Side-chain swaps in a nanobody against an Alcaligenaceae cell division protein

The target was a cell division protein from the bacterial family Alcaligenaceae, and the sequence used may represent a single domain of it.

Target sequence: MVATDCLAPEHIHPALWRASQLSRAPGRYAPTGIPALSDQLPGGGWPRGNVVEFMVQQPGIGELQLLREALAAPDKRPIILARPPHMPQAAAWAGWGTDPSRIVWLRPERNADALWAAEQAVRSGCFACVILWQDAVRSATVRRLQLAAQAADALFILVRPMVAAEQASAAPLRLALAPAPGGVSVRVLKRRGATLDAPIFVPLYQMRRRAVDHHASLDRRAPDARNPRRPVSTLAN

The site spanned a strand carrying Val104 and Leu106, a loop from Arg107 to Arg110, and a helix bearing Asp113, Trp116 and Gln120, with Ile80, Cys126 and Phe127 adding nonpolar surface. The binder was a nanobody, a single antibody domain whose binding loops are called CDR1, CDR2 and CDR3.

Starting nanobody: QLQLVESGGGLVQAGGSMRLSCAASRNIDGLIVGWHRQAPGKQRELVAKIFIVFTHKADSVKGRFTISRDNTKNTVYLQMNSLKVEDTAVYYCAAFGPYSGISYWGQGTQVTVSS

Predicted starting complex, target first:
């Protein structure tokens, strides 16, 4: 069974209920592309098979751009954005090195439906990454999501409001993201191993602007149908 | 609470085509939604289902049936082509959602394929 079997109709149902059997991203860790951050993460990257929590002061603070190297990694599987605050335009995805055709925008009206769908998608092993924005998540639910991620070796990002940092969590990696000039300030609240208490400044990548891309802004609506080309990092957002 | 209402069933000659519709009472994005059928004297069986961007079809209908959805209408369709007498059954729309063990089912619509 190869990666294309995850996308075949006859395998969708079994893949939703079993550990992945089709394709795997390289390694147990997805690259951050940010040496200062990688140095503070166990394994040097974003841990696949685990929930990674981002506590943010506001949704859209740069969480997608922080993940851009992981999302650009050689992996043809789709990426789910479940209830994102906004959707970047196709040009922004291309500028980050991510084929916009891989992006699946999941917009259930209810948070519970988004949570359910994200859990099933993670269990399927058919997605390179699942990113879920939630205002409130019970501690028991995070534990369920962690078990689902472990079973499928998937990269799963749970984006929560900053107040959630006060809540106990089964997630093995928890980061707090705050705005800073030219980037974000990242504090590792929880990791496997010794806990670090000092913030890390992570510059957000400044994307090179083309004439057409000069008018491109972070558009949190549906991706543009235009097919972006070769990625050239020209835009900061 | 989710309600599902099927329509589009009826009588059709073998070799013909028919499209079933399943209208949902609310947004079904993120749910597993599909069609099952029960022929007289047989157990209910999965026909096709859709989840996010993925679809699955039973081997018996592969190449003949297509499941799709229209998110603007909260509706899932089953396009049935090259119908055979053995496709005769009551067809049910079903959704599986966030509460484990809870399924939502429509009332069913009869499809009868005459030879």
């Amino acid at each position: 069974m190869v990666a294309t079997d995850c996308l075949a109709p006859e395998h969708i149902h079994p893949a939703l209920w079993r550990a992945s059997q089709l394709s795997r991203a390289p390694g147990r860790y997805a690259p951050t592309g940010i040496p200062a951050l990688s140095d503070q993460l166990p394994g040097g990257g974003w841990p696949r098979g685990n929930v990674v929590e981002f506590m943010v002061q506001q949704p859209g603070i740069g969480e997608l751009q922080l993940l851009r190297e992981a999302l650009a990694a050689p992996d043809k599987r789709p990426i789910i954005l479940a209830r994102p605050p906004h959707m970047p335009q196709a040009a922004a995805w291309a500028g980050w090195g991510t084929d916009p055709s891989r992006i699946v925008w999941l917009r259930p009206e209810r948070n519970a439906d988004a949570l359910w769908a994200a859990e099933q998608a993670v269990r399927s092993g058919c997605f390179a990454c699942v990113i879920l924005w939630q205002d409130a998540v019970r501690s028991a639910t995070v534990r369920r999501l962690q078990l689902a991620a472990q079973a499928a070796d998937a990269l799963f990002i749970l984006v929560r409001p900053m107040v959630a940092a006060e809540q106990a969590s089964a997630a093995p990696l928890r980061l707090a993201l705050a705005p800073a000039p030219g980037g974000v300030s990242v504090r590792v609240l929880k990791r496997r191993g010794a806990t670090l208490d000092a913030p890390i400044f992570v510059p957000l990548y400044q994307m090179r602007r083309r004439a057409v891309d000069h008018h491109a802004s972070l558009d949190r609506r549906a991706p543009d149908a235009r097919n972006p080309r070769r990625p050239v990092s020209t835009l900061a957002n | 609470q989710l309600q599902l209402v099927e329509s589009g069933g009826g009588l059709v000659q073998a070799g013909g085509s028919m499209r079933l519709s399943c209208a949902a009472s609310r947004n079904i994005d993120g749910l597993i939604v599909g069609w099952h059928r029960q022929a007289p004297g047989k157990q209910r069986e999965l026909v096709a289902k859709i989840f996010i961007v993925f679809t699955h079809k039973a081997d018996s209908v592969k190449g003949r049936f297509t499941i799709s959805r229209d998110n603007t209408k909260n509706t899932v369709y089953l396009q049935m082509n090259s119908l055979k007498v053995e496709d005769t059954a009551v067809y049910y729309c079903a959704a599986f959602g966030p509460y484990s063990g809870i399924s939502y089912w429509g009332q069913g619509t009869q499809v009868t394929v005459s030879s």

Residues are numbered sequentially along each chain, without an antibody numbering scheme. All structures and outcomes described here were predicted by computer, and none was checked in the laboratory. Each step was built on, and compared with, the best design up to that point, called the current lead.

Step 1. Swapping Arg26 to Asn in CDR1 and Pro98 to Gly in CDR3 gave a predicted gain in binding. Arg26 had been close to the target's Arg110, another positive charge, whereas Asn26 made no lasting contact. Pro98 had rested against target Ala112 and Trp116, while Gly98 only grazed Asp113 and Trp116, and the nanobody shifted on the target. Less repulsion or a more flexible CDR3 could have helped, but the two could not be separated. This variant became the current lead.

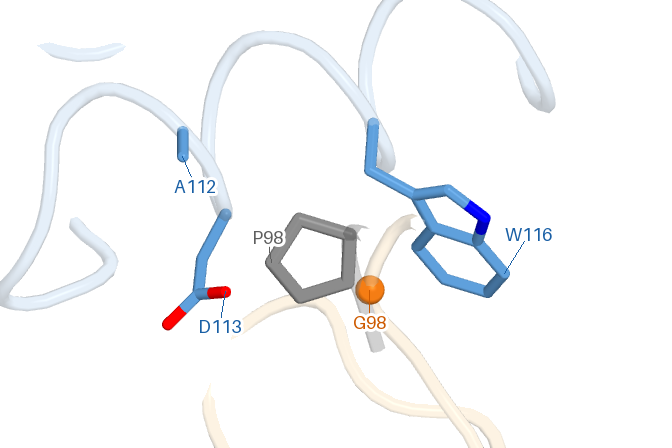
Pro98 to Gly beside target Ala112, Asp113 and Trp116, with the old side chain in gray, the new one in orange and target residues in blue. The close-ups each come from a single predicted structure, whose polar contacts are dashed; the discussion ignores those that don't recur across predictions.

Step 2. With Gly97 to Tyr in CDR3, the nanobody was predicted to bind much more weakly. Gly97 had lightly brushed the target's Trp116, and the tyrosine variant could not be placed reliably on the target. Glycine fits tight spaces and adopts backbone angles that other residues resist, so a large ring may have crowded the helix or distorted the loop. The swap was dropped.

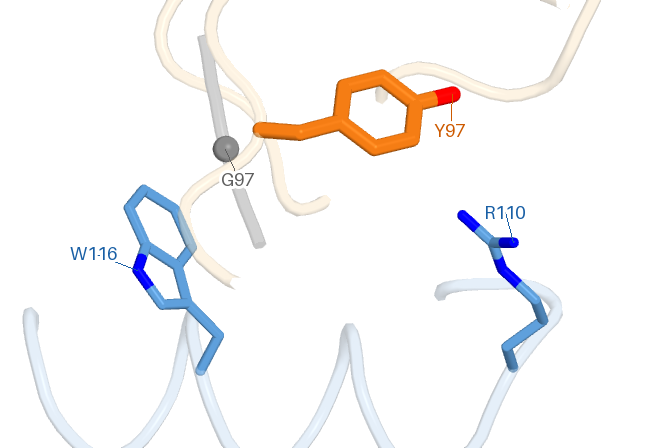
Gly97 to Tyr near target Arg110 and Trp116, with the variant laid onto the earlier design's pose.

Step 3. Ile32 to Leu in CDR1, together with Gly97 to Asp in CDR3, was far inferior by the score. Ile32 had contacted target Ala15, Leu16 and Trp116; in a shifted pose, Leu32 met Asp113 and Trp116. Asp97 found no steady partner, although the binder's Phe51 gained contact with target Val104, and its Phe96 with target Pro108 and Glu109. An added acid near an acidic helix, or simply the loss of glycine, may have outweighed those new contacts. Neither swap was kept.

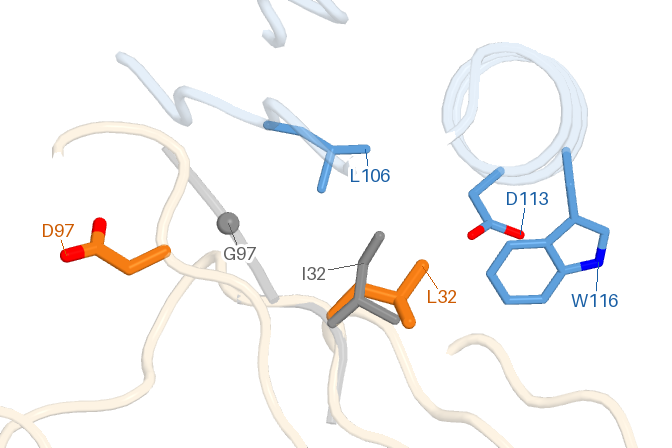
Ile32 to Leu and Gly97 to Asp near target Leu106, Asp113 and Trp116, with the old binder laid onto the new pose.

Step 4. The CDR3 swaps Gly97 to Ala and Gly98 to Pro brought a large predicted loss. Both glycines had skimmed the target's Trp116, and Gly98 also Asp113; without them, no dependable binding position emerged. The starting design had docked with Pro98, which casts suspicion on even alanine's small methyl group at 97, though that swap was not tried alone. The current lead stood.

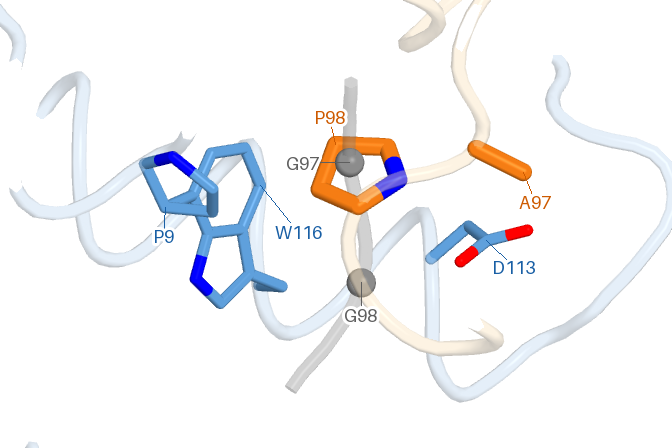
Gly97 to Ala and Gly98 to Pro, with target Pro9, Asp113 and Trp116.

Step 5. A variant with Asn26 to Arg in CDR1 and Ile102 to Ala in CDR3 was predicted to bind more tightly. The pose shifted, and where Asn26 had lacked a partner, the restored arginine formed a salt bridge with target Asp113 while again lying near Arg110. Neither residue at binder position 102 touched the target consistently. The charge pairing offered one explanation, but an indirect effect of alanine on CDR3 was also possible. Both swaps passed into the current lead.

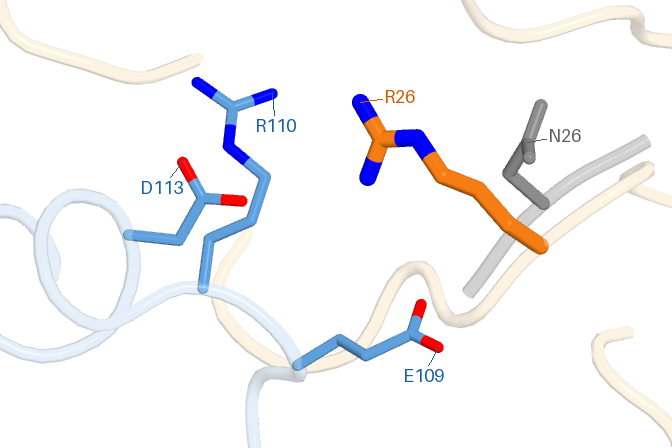
Asn26 to Arg, with target Glu109, Arg110 and Asp113.

Step 6. Gly30 to Ala in CDR1 left predicted binding about the same. Glycine had made glancing contact with target Leu106, Pro108, Asp113, Trp116 and Ala117, and alanine sat more firmly against Pro108 and Asp113. Meanwhile, the binder's Asn27 traded target Glu109 for Pro108, and its Asp29 lost its packing against target Arg107. The methyl group apparently fitted, with gains and losses cancelling. The current lead kept Gly30.

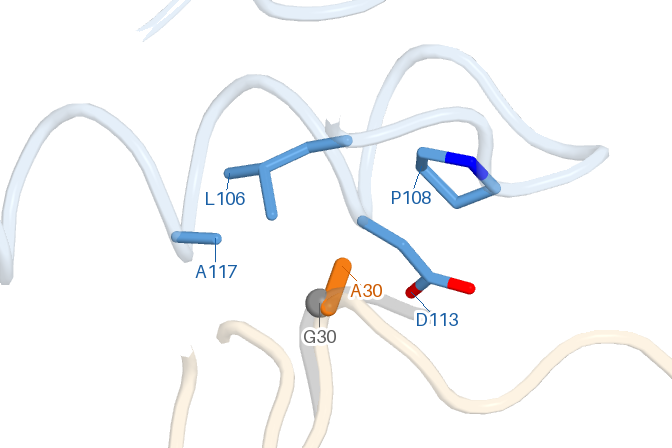
Gly30 to Ala among target Leu106, Pro108, Asp113 and Ala117.

Step 7. Pairing His56 to Thr in CDR2 with Gly98 to Val in CDR3 produced a steep predicted loss. His56 had leaned on the target's Leu7, and Gly98 had been just within reach of its Asp113 and Trp116. The variant had no trustworthy pose from which to read new contacts. Valine branches right beside the backbone and may have fitted poorly against the helix, though the threonine could have contributed. Both swaps were set aside.

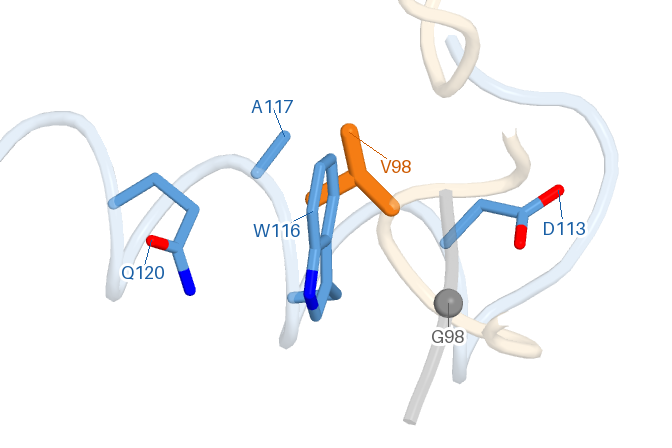
Gly98 to Val near target Asp113, Trp116, Ala117 and Gln120, with the variant laid onto the earlier design's pose.

Step 8. After Leu31 to Asn in CDR1 and Phe54 to Tyr in CDR2, the design was predicted to bind far more weakly. Leu31's faint contact with target Asp113 disappeared. Phe54 had nestled among target Cys6, Leu7, Cys126 and Phe127, of which Tyr54 retained only Phe127. The nanobody also moved, and its Asn27 lost target Glu109. Both swaps added polar groups, which are costly to bury without hydrogen-bond partners, so either might have been responsible. The current lead was unchanged.

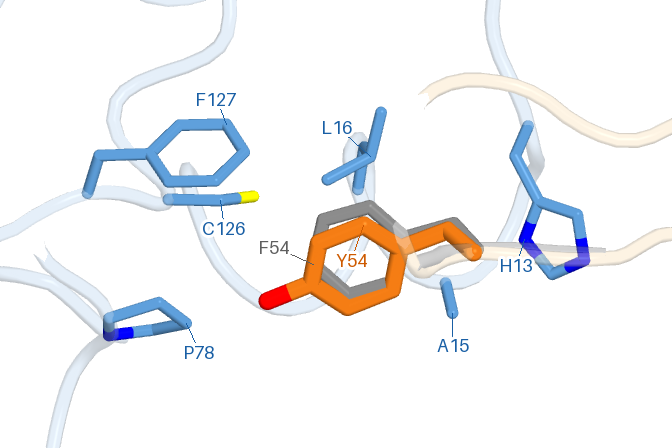
Phe54 to Tyr near target His13, Ala15, Leu16, Pro78, Cys126 and Phe127, with the old binder laid onto the new pose.

Step 9. Asp29 to Val in CDR1, combined with Gly98 to Pro in CDR3, was markedly inferior by the score. Asp29 had lain against target Leu106 and Arg107 and hydrogen-bonded to the Arg107 backbone, while Gly98 had grazed the helix. The variant's placement was too uncertain to interpret. Valine's side chain cannot form hydrogen bonds, so an anchor may have been lost, with proline possibly adding to the cost. Neither swap was carried forward.

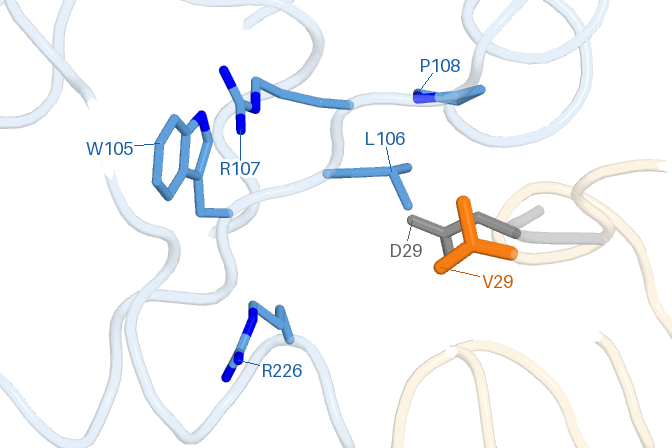
Asp29 to Val, with target Trp105, Leu106, Arg107, Pro108 and Arg226.

Step 10. Changing His56 to Ala in CDR2 made little difference to predicted binding. Histidine's close contact with the target's Leu7 dwindled to a light touch, suggesting that it had contributed little. This also pointed toward Val98 as the likelier problem in step 7, although threonine and alanine need not behave alike. His56 stayed in the current lead.

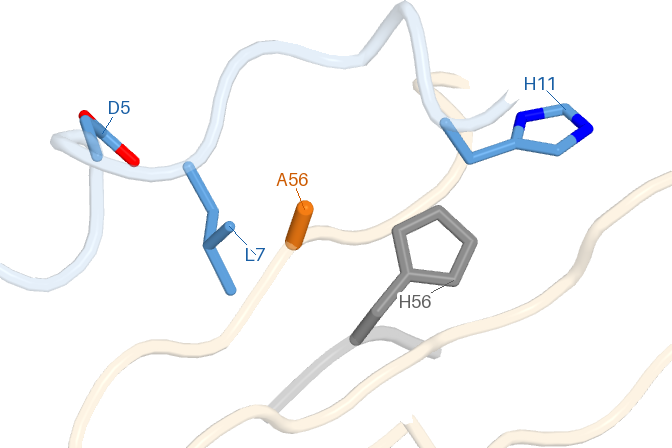
His56 to Ala beside target Asp5, Leu7 and His11.

Step 11. Phe54 to Leu in CDR2 was superior by the score. Leucine kept contact with target Cys126 and Phe127 but gave up Cys6 and Leu7, and the salt bridge from binder Arg26 to target Asp113 was lost too. The contacts alone therefore did not explain the gain. Perhaps a smaller, more flexible nonpolar side chain fitted this patch more comfortably than a ring. The variant became the current lead.

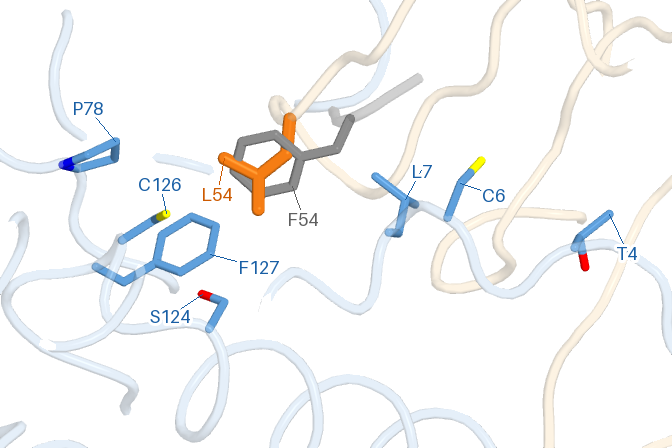
Phe54 to Leu, with target Thr4, Cys6, Leu7, Pro78, Ser124, Cys126 and Phe127.

Step 12. In CDR1, Arg26 to Lys and Asp29 to Tyr together caused a large predicted loss. The nanobody adopted a different pose, in which Lys26 had no regular contact, whereas Arg26 had been near target Arg110. Tyr29 merely brushed target Val104, replacing aspartate's hold on Leu106 and Arg107. Since lysine preserved the charge at 26, losing the hydrogen bond from 29 seemed the likelier cause, in keeping with step 9. Both swaps were discarded.

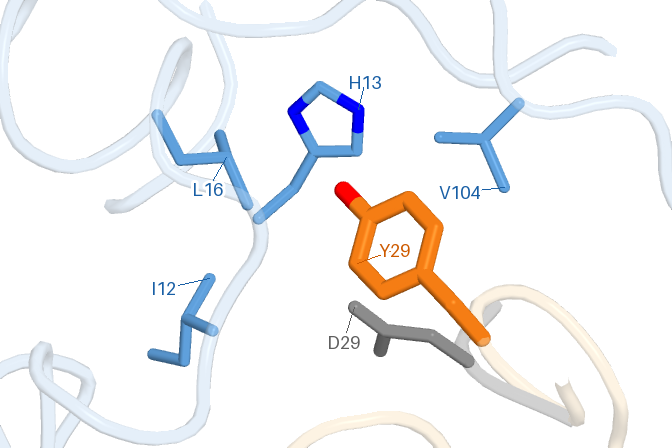
Asp29 to Tyr near target Ile12, His13, Leu16 and Val104, with the old binder laid onto the new pose.

Step 13. With Leu31 to Asp alone in CDR1, the nanobody was predicted to bind much more weakly. Leu31 had made only marginal contact with the target's Trp116, yet the variant had no convincing docked position. So small a contact hardly accounted for the result. Leucine may instead have supported the loop's shape through its nonpolar bulk, which would also fit the result with Asn31 in step 8. The current lead retained Leu31.

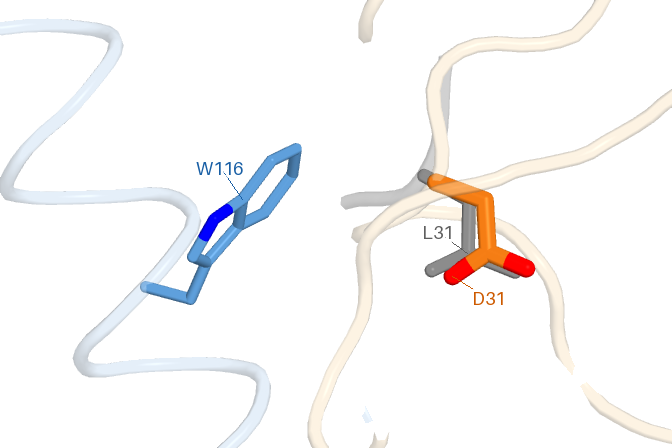
Leu31 to Asp near target Trp116, with the variant laid onto the earlier design's pose.

Step 14. Val53 to Ile in CDR2 plus Gly98 to Pro in CDR3 gave a predicted loss. Ile53 kept valine's contacts with target Val104 and Phe127 and added Val2 and Pro78. Pro98 pressed against target Asp113 and Trp116 but lacked glycine's backbone hydrogen bond to Trp116. Elsewhere, binder Ile52 lost target Phe127, and binder Tyr99 lost target Leu115. Proline restricts the backbone and has no amide hydrogen, so it may have disturbed CDR3, though the larger Ile53 could also have displaced its neighbor. Neither swap was adopted.

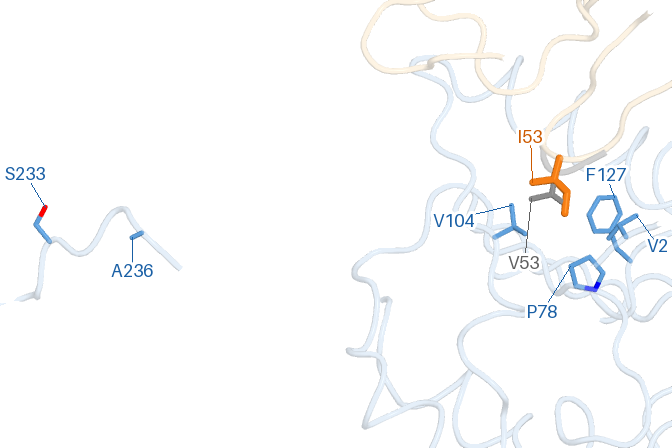
Val53 to Ile, with target Val2, Pro78, Val104, Phe127, Ser233 and Ala236.

The best design overall was the lead from step 11. It differed from the start by Phe54 to Leu, Pro98 to Gly and Ile102 to Ala, position 26 having returned to arginine. It was predicted to bind far more tightly than the start, and its interface was modelled with confidence.

Final nanobody: QLQLVESGGGLVQAGGSMRLSCAASRNIDGLIVGWHRQAPGKQRELVAKIFIVLTHKADSVKGRFTISRDNTKNTVYLQMNSLKVEDTAVYYCAAFGGYSGASYWGQGTQVTVSS

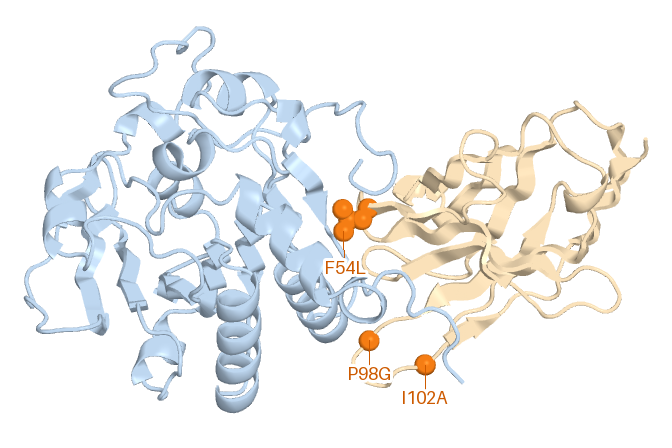
The whole final complex, with the target in pale blue, the binder in pale orange and side chains that differ from the start as orange spheres.

Against this target, the predictions favored a nonpolar CDR2. Binder Phe51 lay against target Ala117, Gln120 and Ala121, while binder Ile52, Val53 and Leu54 gathered around target Phe127, between them reaching Ile80, Val104, Leu106 and Cys126. Leucine was preferred to phenylalanine at 54, and position 56 tolerated alanine.

In CDR1, the favored arrangement had short polar residues, Asn27 and Asp29, hydrogen-bonding to the target's Arg107 backbone, with nonpolar Leu31 nearby and Ile32 against target Trp116. In CDR3, aromatic Phe96 and Tyr99 met that same tryptophan, and Tyr99 hydrogen-bonded to target Glu119. Between them the predictions favored glycines at 97 and 98, the latter bonding through its backbone to target Trp116.

The clearest things to avoid, each tested alone, were a bulky ring at binder position 97 and an acid at 31. Other replacements of Gly97, proline or valine at 98, tyrosine at 54 and removal of Asp29 were also disfavored by the predictions, but only in paired swaps, so their individual costs remained uncertain.